# Editing a helical minibinder against a putative restriction endonuclease domain-containing protein

The starting design is a 67-residue, three-helix minibinder with no reliably predicted position on its target, a putative restriction endonuclease domain-containing protein. All structures and binding outcomes here come from computation, and none has been measured.

Target sequence: MKVVLKKKKYTTQDYEKLPEGSPYQLIEGELIMSPAPSPEHQRVSIRLSSKLFNLLSKSKKGEVLYAPVDVYLNEENAYQPDIVVVLRDGKAKLTERGVEGPPDMVIEILSPSTAYYDLTEKKEVYERVGVKEYWIVDPKRKAIEVYKNTEKGFELYSKVKGSGKVKSSVIPEFEVELKEIFLEVD

Starting design: MIERLRRYLENPEHRRVFESFFRNLLKSFDFAVRLGGRKKSPEERREIFERLFERLLKQFFFYAEYN

This is the structural model for those sequences.
Amino acid sequence: MKVVLKKKKYTTQDYEKLPEGSPYQLIEGELIMSPAPSPEHQRVSIRLSSKLFNLLSKSKKGEVLYAPVDVYLNEENAYQPDIVVVLRDGKAKLTERGVEGPPDMVIEILSPSTAYYDLTEKKEVYERVGVKEYWIVDPKRKAIEVYKNTEKGFELYSKVKGSGKVKSSVIPEFEVELKEIFLEVD
Amino acid sequence: MIERLRRYLENPEHRRVFESFFRNLLKSFDFAVRLGGRKKSPEERREIFERLFERLLKQFFFYAEYN
């Protein structure tokens, strides 16, 4: 049997065969390489995830995880989102191989290499599989957009640029100040 | 398509980003060629590269139009 790769879609079975620590995501059946994030990206990530960790540790309503972690959404989609929240009453399960099913919250922090996927293909899949809330964090524009999944799909719930506060719908206690999240290290 | 790409690459910032995307493509290509342990034929390698390059162009045009 000849292997024809141009039209072949990979599955999560193929994805699981990748060496541990492989920097790939399976996006609509294609293996997409994700380069290591910049220090700026890492600073934004830890500021958001630490706030979520403190809140969820006190409330005990769920867990926050950060990349690298595998999130299995369906047969053709397995991602490594920057930050994921899995609530106790949510649909997703934590297993030895990662997160199984749609997280309650996903946060993606834009970079030049990831923006296309985060704003198009991955956003569409997150919506379709039932992720409740999706955050697009843009360090370059100093902006945060929050989408809430409704019967009509993702609808913009909150958008703040430059300064101000952004609140979560799915975790009402989670509120971030843009200046704190995007603070430059002096 | 080629004309559009050439025009965007007149901008030095766009060239730098394109070069970054292309370096990532080469890493993805090397990994994909090794996937499964079997040596890939020249035809298989060409198909892998073409598919990755098509995606690189989607990423780059999206970036260039919004940045």

Each mutant is compared with the parent sequence, meaning the best design up to that point. Edits always refer to binder residues.

1. The predicted consequence of L52F is unchanged binding. This edit in helix 3 exchanges leucine for a larger, aromatic side chain, but neither version can be placed on the target with confidence, so there are no contacts to compare. The starting design remains the parent sequence.

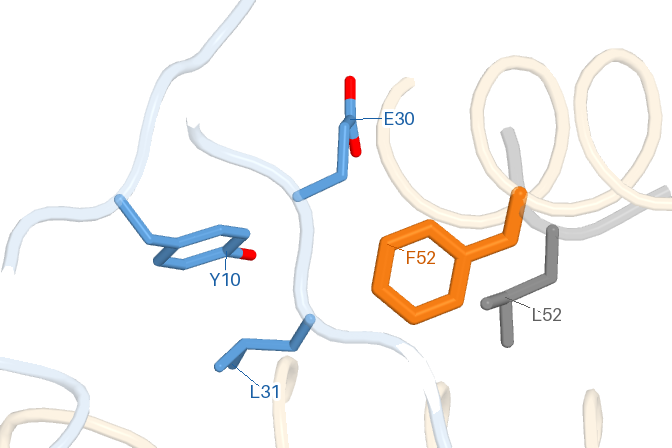
L52F with target Y10, E30 and L31, showing the old side chain in gray, the new one in orange and target residues in blue. In every panel, a dashed line is a polar contact in that particular model; the text goes by what most predictions agree on, which may be fewer bonds.

2. E19R, when placed in the parent sequence, leaves predicted binding about where it was. Reversing this charge on helix 2 still gives the binder no definite seat on the target, and E19 stays.

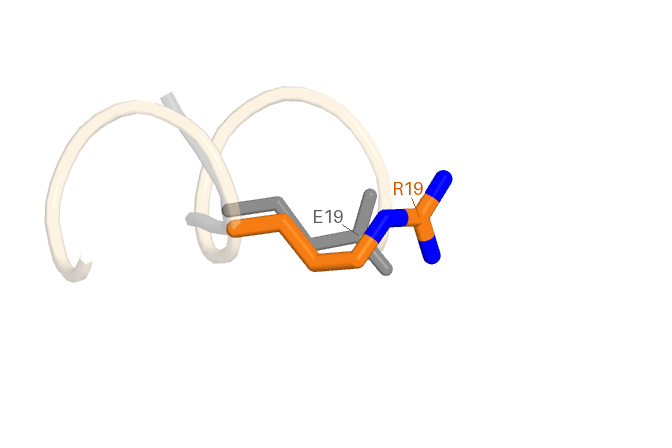
E19R, with no target residue near enough to be drawn.

3. The Y66Q mutant is computed to be roughly neutral for affinity. With either tyrosine or the smaller glutamine at the end of helix 3, the arrangement of the complex is uncertain. The edit is dropped.

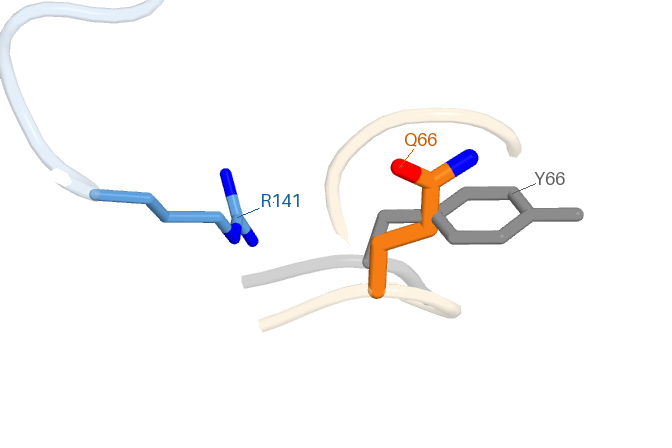
Y66Q with target R141.

4. Compared with the parent sequence, the mutant carrying A64V and Y66R is predicted to bind tighter. The binder now takes a defined position. On helix 3, R66 lies against target L119 and R141 and forms a salt bridge with target D138, while V64 makes no lasting contact.

Arginine offers a long stem for packing and a positive tip for pairing with aspartate, which may outweigh repulsion from target R141. Glutamine lacks that charge, consistent with mutant 3. R66 is thus a plausible cause, although its effect is not separated from that of V64. Both edits are carried forward.

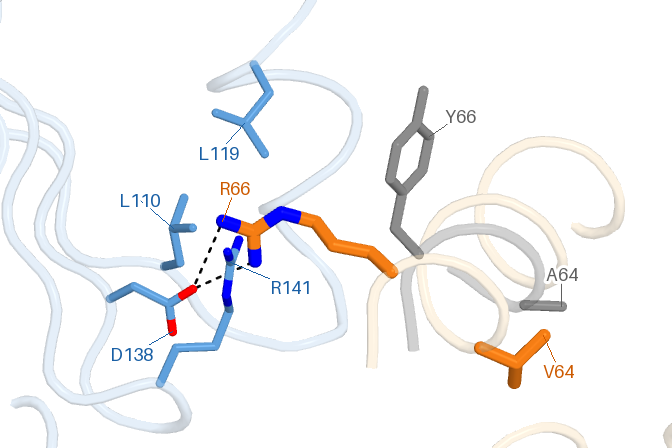
Y66R and A64V with target L110, L119, D138 and R141.

5. The modelled consequence of F31V is strengthened binding. On helix 2, F31 rests on target L18 and Y24, whereas valine reaches only Y24. Elsewhere, the backbones of binder K27 and A32 gain hydrogen bonds to target Y24 and Y10, respectively, and binder S28 gains one to the backbone of target M33. Packing is lost between binder R55 and target I32, and between binder Q59 and target Y117. The smaller side chain may let helix 2 settle into a better position for hydrogen bonding. V31 joins the parent sequence.

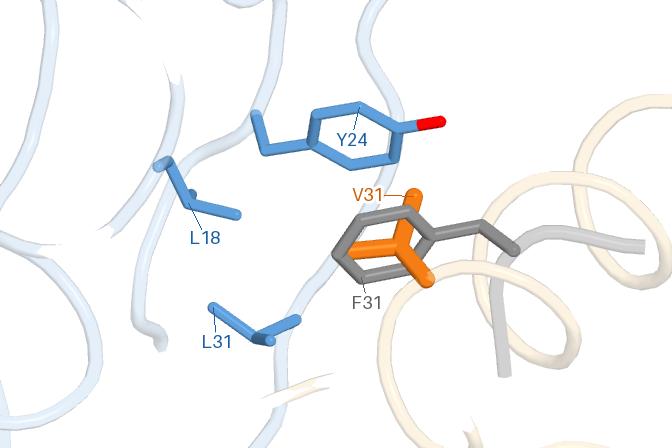
F31V with target L18, Y24 and L31.

6. Placed in the parent sequence, A32S favorably shifts predicted binding. Like alanine, this helix 2 serine sits against target Y10 and hydrogen-bonds to it through its own backbone. The new contact is next door, where binder V31 now meets target L31. A subtle adjustment of the helix may be responsible, since serine adds no bond of its own to the target. S32 is kept.

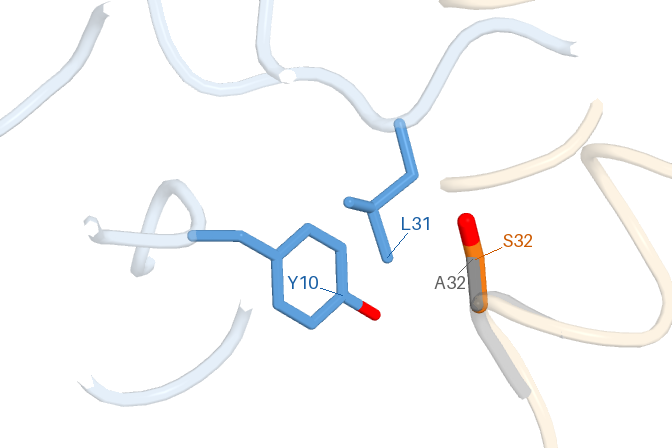
A32S with target Y10 and L31.

7. The combination of K27Y, S32G, L35Y and R51T is computed to reduce affinity sharply. In the parent sequence, K27 contacts target Y24 and M33, S32 contacts target Y10, loop residue L35 lies on target Y10 and D14, and R51 on helix 3 forms a salt bridge with target E30. The mutant has no dependable placement at all. Bulky tyrosines, a helix-loosening glycine and the lost charge could each contribute. None of the edits is retained.

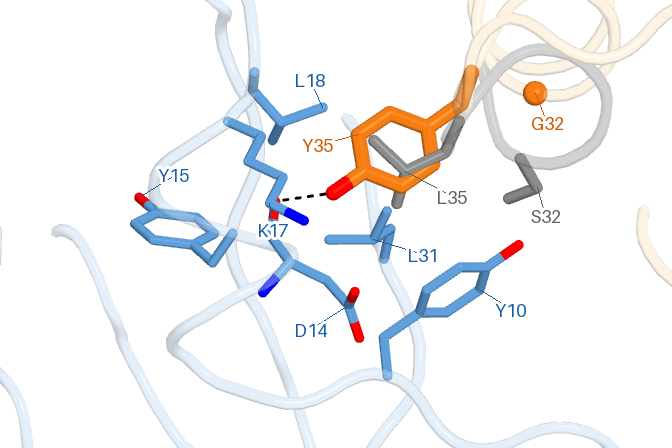
L35Y and S32G with target Y10, D14, Y15, K17, L18 and L31.

8. Against the parent sequence, the mutant with M1D, F21L, S32K and R66Y is predicted to bind far more weakly. Position 1 has no stable contact in either form, and L21 keeps the packing of F21 against target P112 and S113. K32 leaves target Y10 to hydrogen-bond with the backbone of target L31. Y66 stays against target L119 and R141 but cannot form the salt bridge to D138.

Neighboring contacts also rearrange. Binder K27 and S28 lose their hydrogen bonds and V31 loses target L31, although binder N24 and S28 make new contacts with target M33. Binder R51 also approaches the like charge of target K7. The cost may therefore be spread over several sites, and all four edits are discarded.

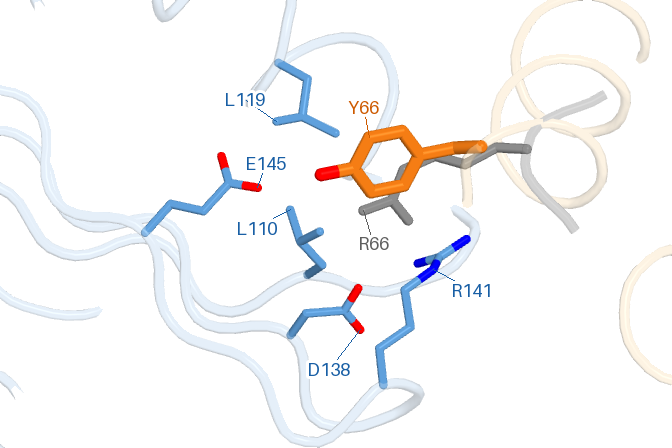
R66Y with target L110, L119, D138, R141 and E145.

9. The expected consequence of N24D is preserved binding. Asparagine and aspartate are similar in shape, and both lie against target M33 from helix 2, suggesting that this contact tolerates a negative charge. The parent sequence keeps N24.

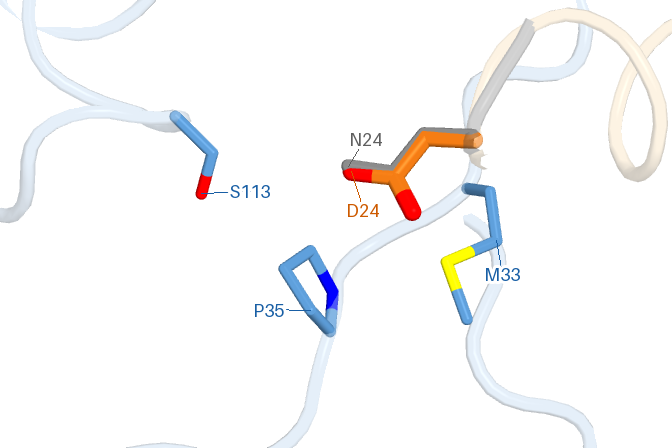
N24D with target M33, P35 and S113.

10. F21L, K27F, V31M and R66Y, placed together in the parent sequence, shift predicted binding very unfavorably. L21 holds target S113 but loses P112, while F27 keeps the contacts of lysine. M31 trades target L31 for L18 and retains Y24, recalling the earlier F31 and hinting again that a compact side chain fits better.

Y66 gives up the salt bridge to target D138 and the packing on L119 and R141, leaving only its backbone hydrogen bond to R141. Binder N67 now touches target K140 without a hydrogen bond, and binder Q59 gains contact with target Y117. No single edit can be blamed, and the set is dropped.

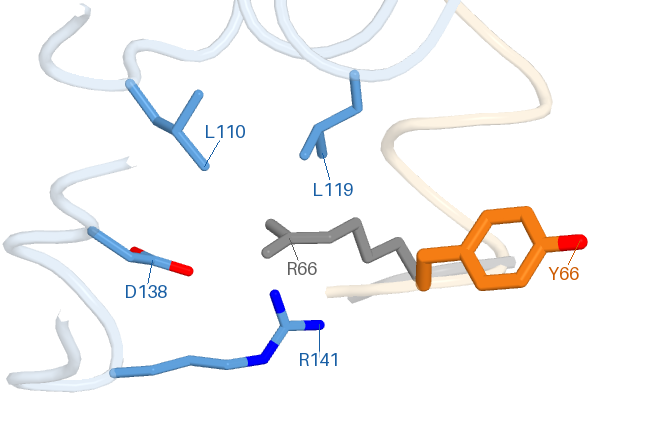
R66Y with target L110, L119, D138 and R141.

11. In the modelled complex, S20K is about neutral for affinity. Neither serine nor lysine engages the target consistently from this helix 2 position, which probably explains the indifference. The parent sequence is unchanged.

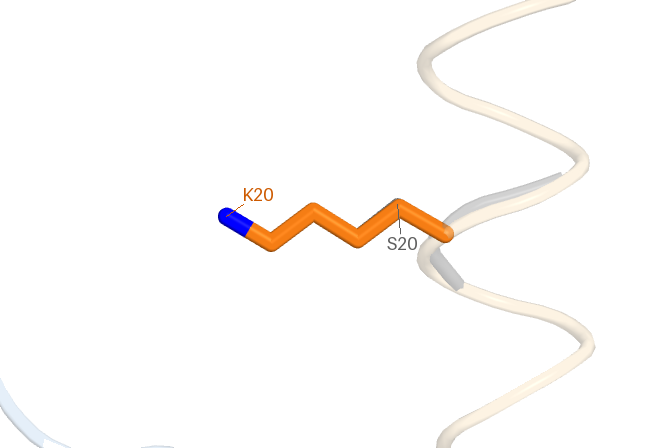
S20K, with no target residue close enough to appear.

12. Relative to the parent sequence, the mutant with K27F and R66Y is predicted to bind more weakly. F27 preserves the backbone hydrogen bond to target Y24 and the packing on target M33. Y66 still meets target L119 and R141, even adding a hydrogen bond to R141, but the salt bridge to D138 is gone. That loss is the likeliest explanation, though K27F may contribute. The setback is smaller than in mutant 10, implying that F21L, V31M or both added to the cost there. K27 and R66 stay.

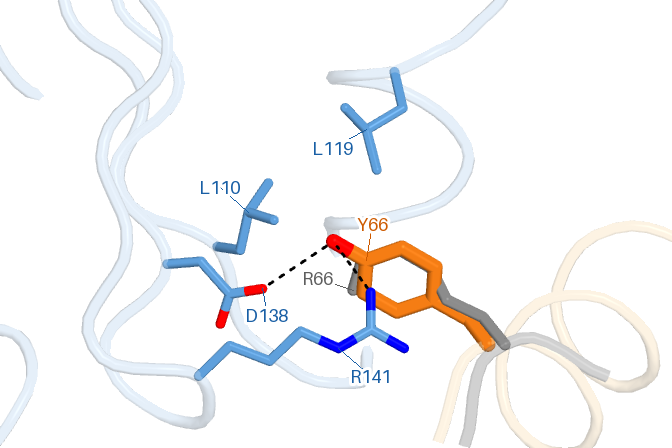
R66Y with target L110, L119, D138 and R141.

13. The predicted consequence of S32Q, I48A, R51P and N67D is greatly weakened binding. Q32 gains hydrogen bonds to target E30 and the backbone of target L31, but loses its own backbone bond to target Y10. Position 48 only grazes Y10 in either form. P51 cannot make the salt bridge to target E30, and binder L52 also loses contact with that residue. The terminal D67 gives up the hydrogen bond to target K140. Proline, lacking a backbone NH, may also distort helix 3. These effects cannot be separated, and the edits are set aside.

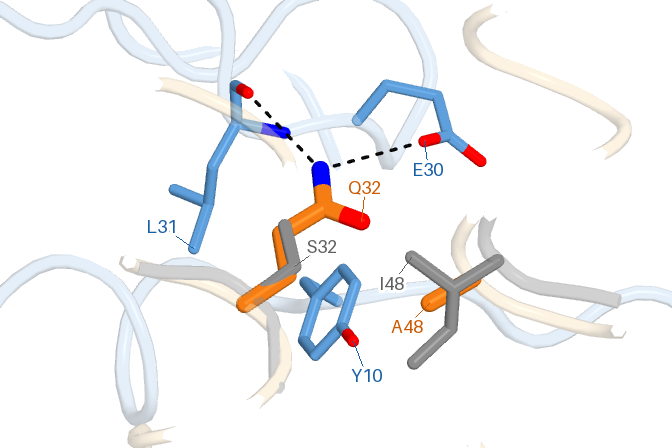
S32Q and I48A with target Y10, E30 and L31.

14. Introducing Y8E, V17M, S20K and F29Y into the parent sequence favorably shifts computed binding. On helix 2, M17 reaches target P112, where the shorter valine had no lasting contact, and K20 just brushes target S113. Positions 8, on helix 1, and 29, on helix 2, have no regular target partner before or after.

Flexible, nonpolar methionine suits a proline ring, and S20K alone made little difference, so V17M is an attractive explanation. It is not isolated, however, and the other edits could act through the binder's fold. All four are carried forward.

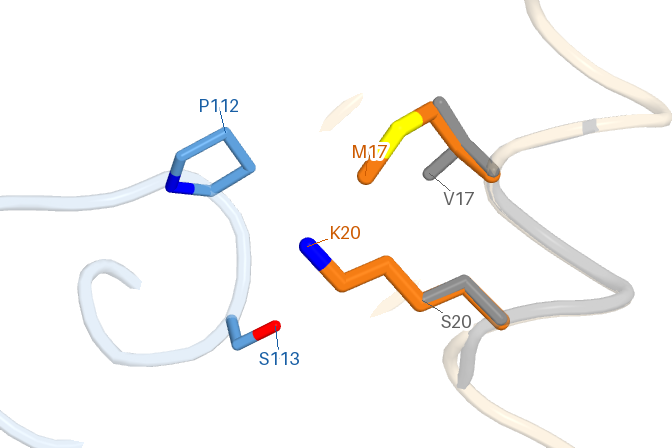
V17M and S20K with target P112 and S113.

15. E47M is predicted to be essentially neutral for affinity. E47 on helix 3 only skims target L5, and methionine finds no steady partner, so little seems to be at stake here. E47 remains.

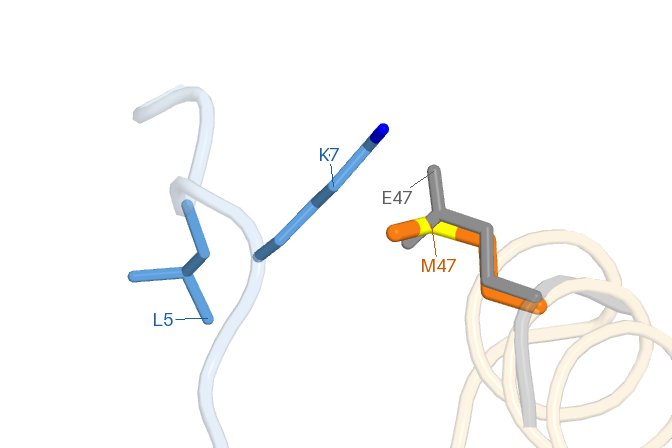
E47M with target L5 and K7.

16. The Y63F mutant and the parent sequence are expected to bind about the same. Removing the hydroxyl from this helix 3 ring costs the contact with target P112, while binder S28 gains a hydrogen bond to the backbone of target L31. The changes may offset each other, or both may be minor. Y63 is retained.

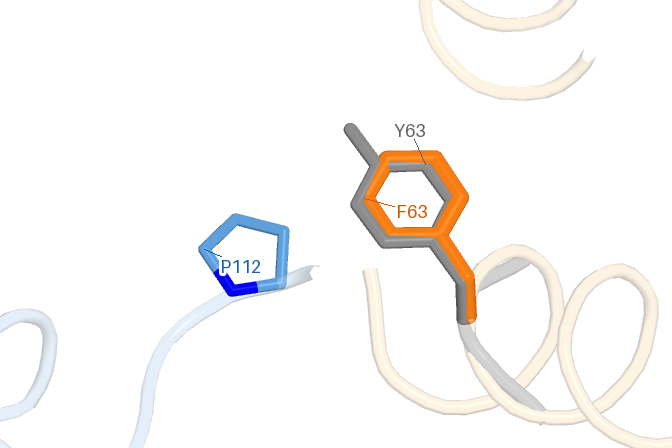
Y63F with target P112.

17. The computed consequence of K27M, I48T, R55K and Q59F is weakened binding. Contacts at positions 27 and 48 are unchanged. On helix 3, R55 forms salt bridges with target E30 and E121, hydrogen-bonds to the backbone of target I27 and lies against target Y117. Lysine, without arginine's broad, branched tip, keeps only the E121 bridge and packing against E30.

F59 spreads over target P112, S113, Y116 and Y117 but loses glutamine's hydrogen bond to the S113 backbone. The extra packing apparently fails to repay the lost polar interactions, though each edit's share is unknown. None is kept.

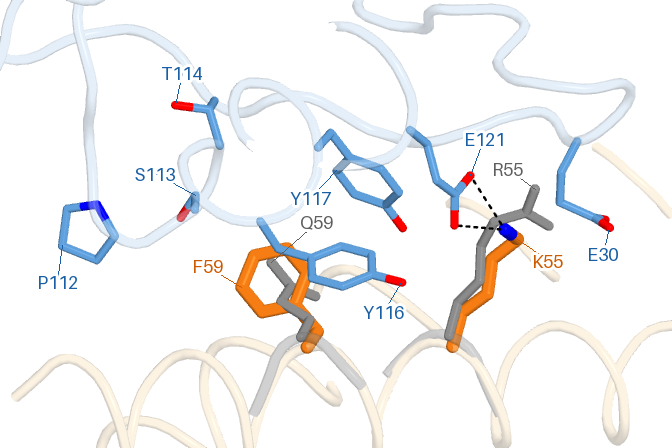
R55K and Q59F with target E30, P112, S113, Y116, Y117 and E121.

18. Q59W, when placed in the parent sequence, unfavorably shifts predicted binding. Tryptophan maintains both the hydrogen bond to the backbone of target S113 and the packing on target Y116, and it also reaches Y117. These contacts do not explain the decline, although the large ring may be hard to accommodate. Q59 stays.

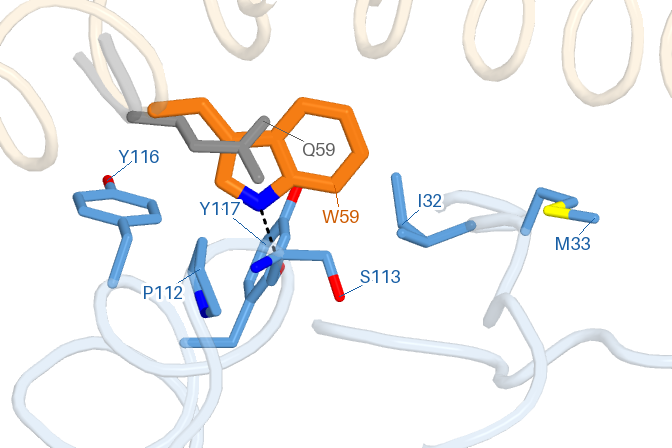
Q59W with target I32, M33, P112, S113, Y116 and Y117.

The best design overall is mutant 14, which is predicted to bind far better than the starting design and has a confidently modelled interface. It carries Y8E, V17M, S20K, F29Y, F31V, A32S, A64V and Y66R.

Final design: MIERLRRELENPEHRRMFEKFFRNLLKSYDVSVRLGGRKKSPEERREIFERLFERLLKQFFFYVERN

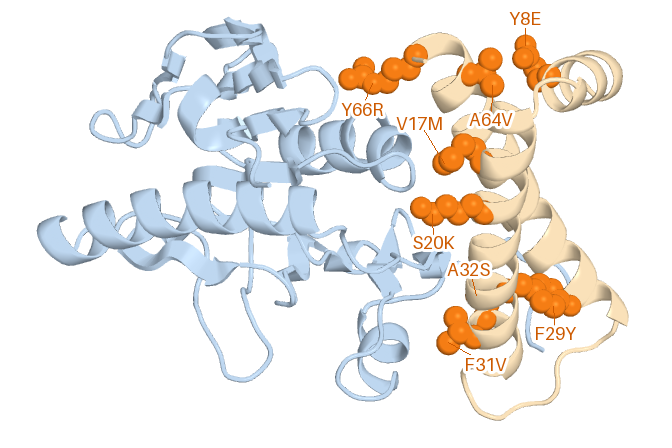
The final complex, with the target in pale blue, the binder in pale orange and side chains that differ from the start as orange spheres.

For this target, the predictions favor a binder that engages through helices 2 and 3. Helix 2 does best with compact residues at positions 31 and 32: valine against target Y24 and L31, and serine against target Y10. Both preferences rest on single edits. Larger nonpolar side chains, M17 and F21, appear to suit target P112, though that evidence comes from combined edits. Binder N24, K27 and S28 gather around target M33, and L35 covers target Y10 and D14.

On helix 3, the favored designs pair arginines with the target's acidic residues: R51 with E30, R55 with E30 and E121, and R66 with D138. Glutamine is preferred at position 59, where it bonds to the backbone of target S113. The unedited binder F62 supplies aromatic packing against target A115, Y116, L119 and T120, and the terminal N67 bonds to target K140.

The predictions argue against bulky rings at positions 31 and 59. Less directly, they also disfavor long side chains at position 32, proline within helix 3 and replacement of the interface arginines. Added contacts alone do not assure better predicted binding, which here tends to follow side chains of suitable size and intact salt bridges.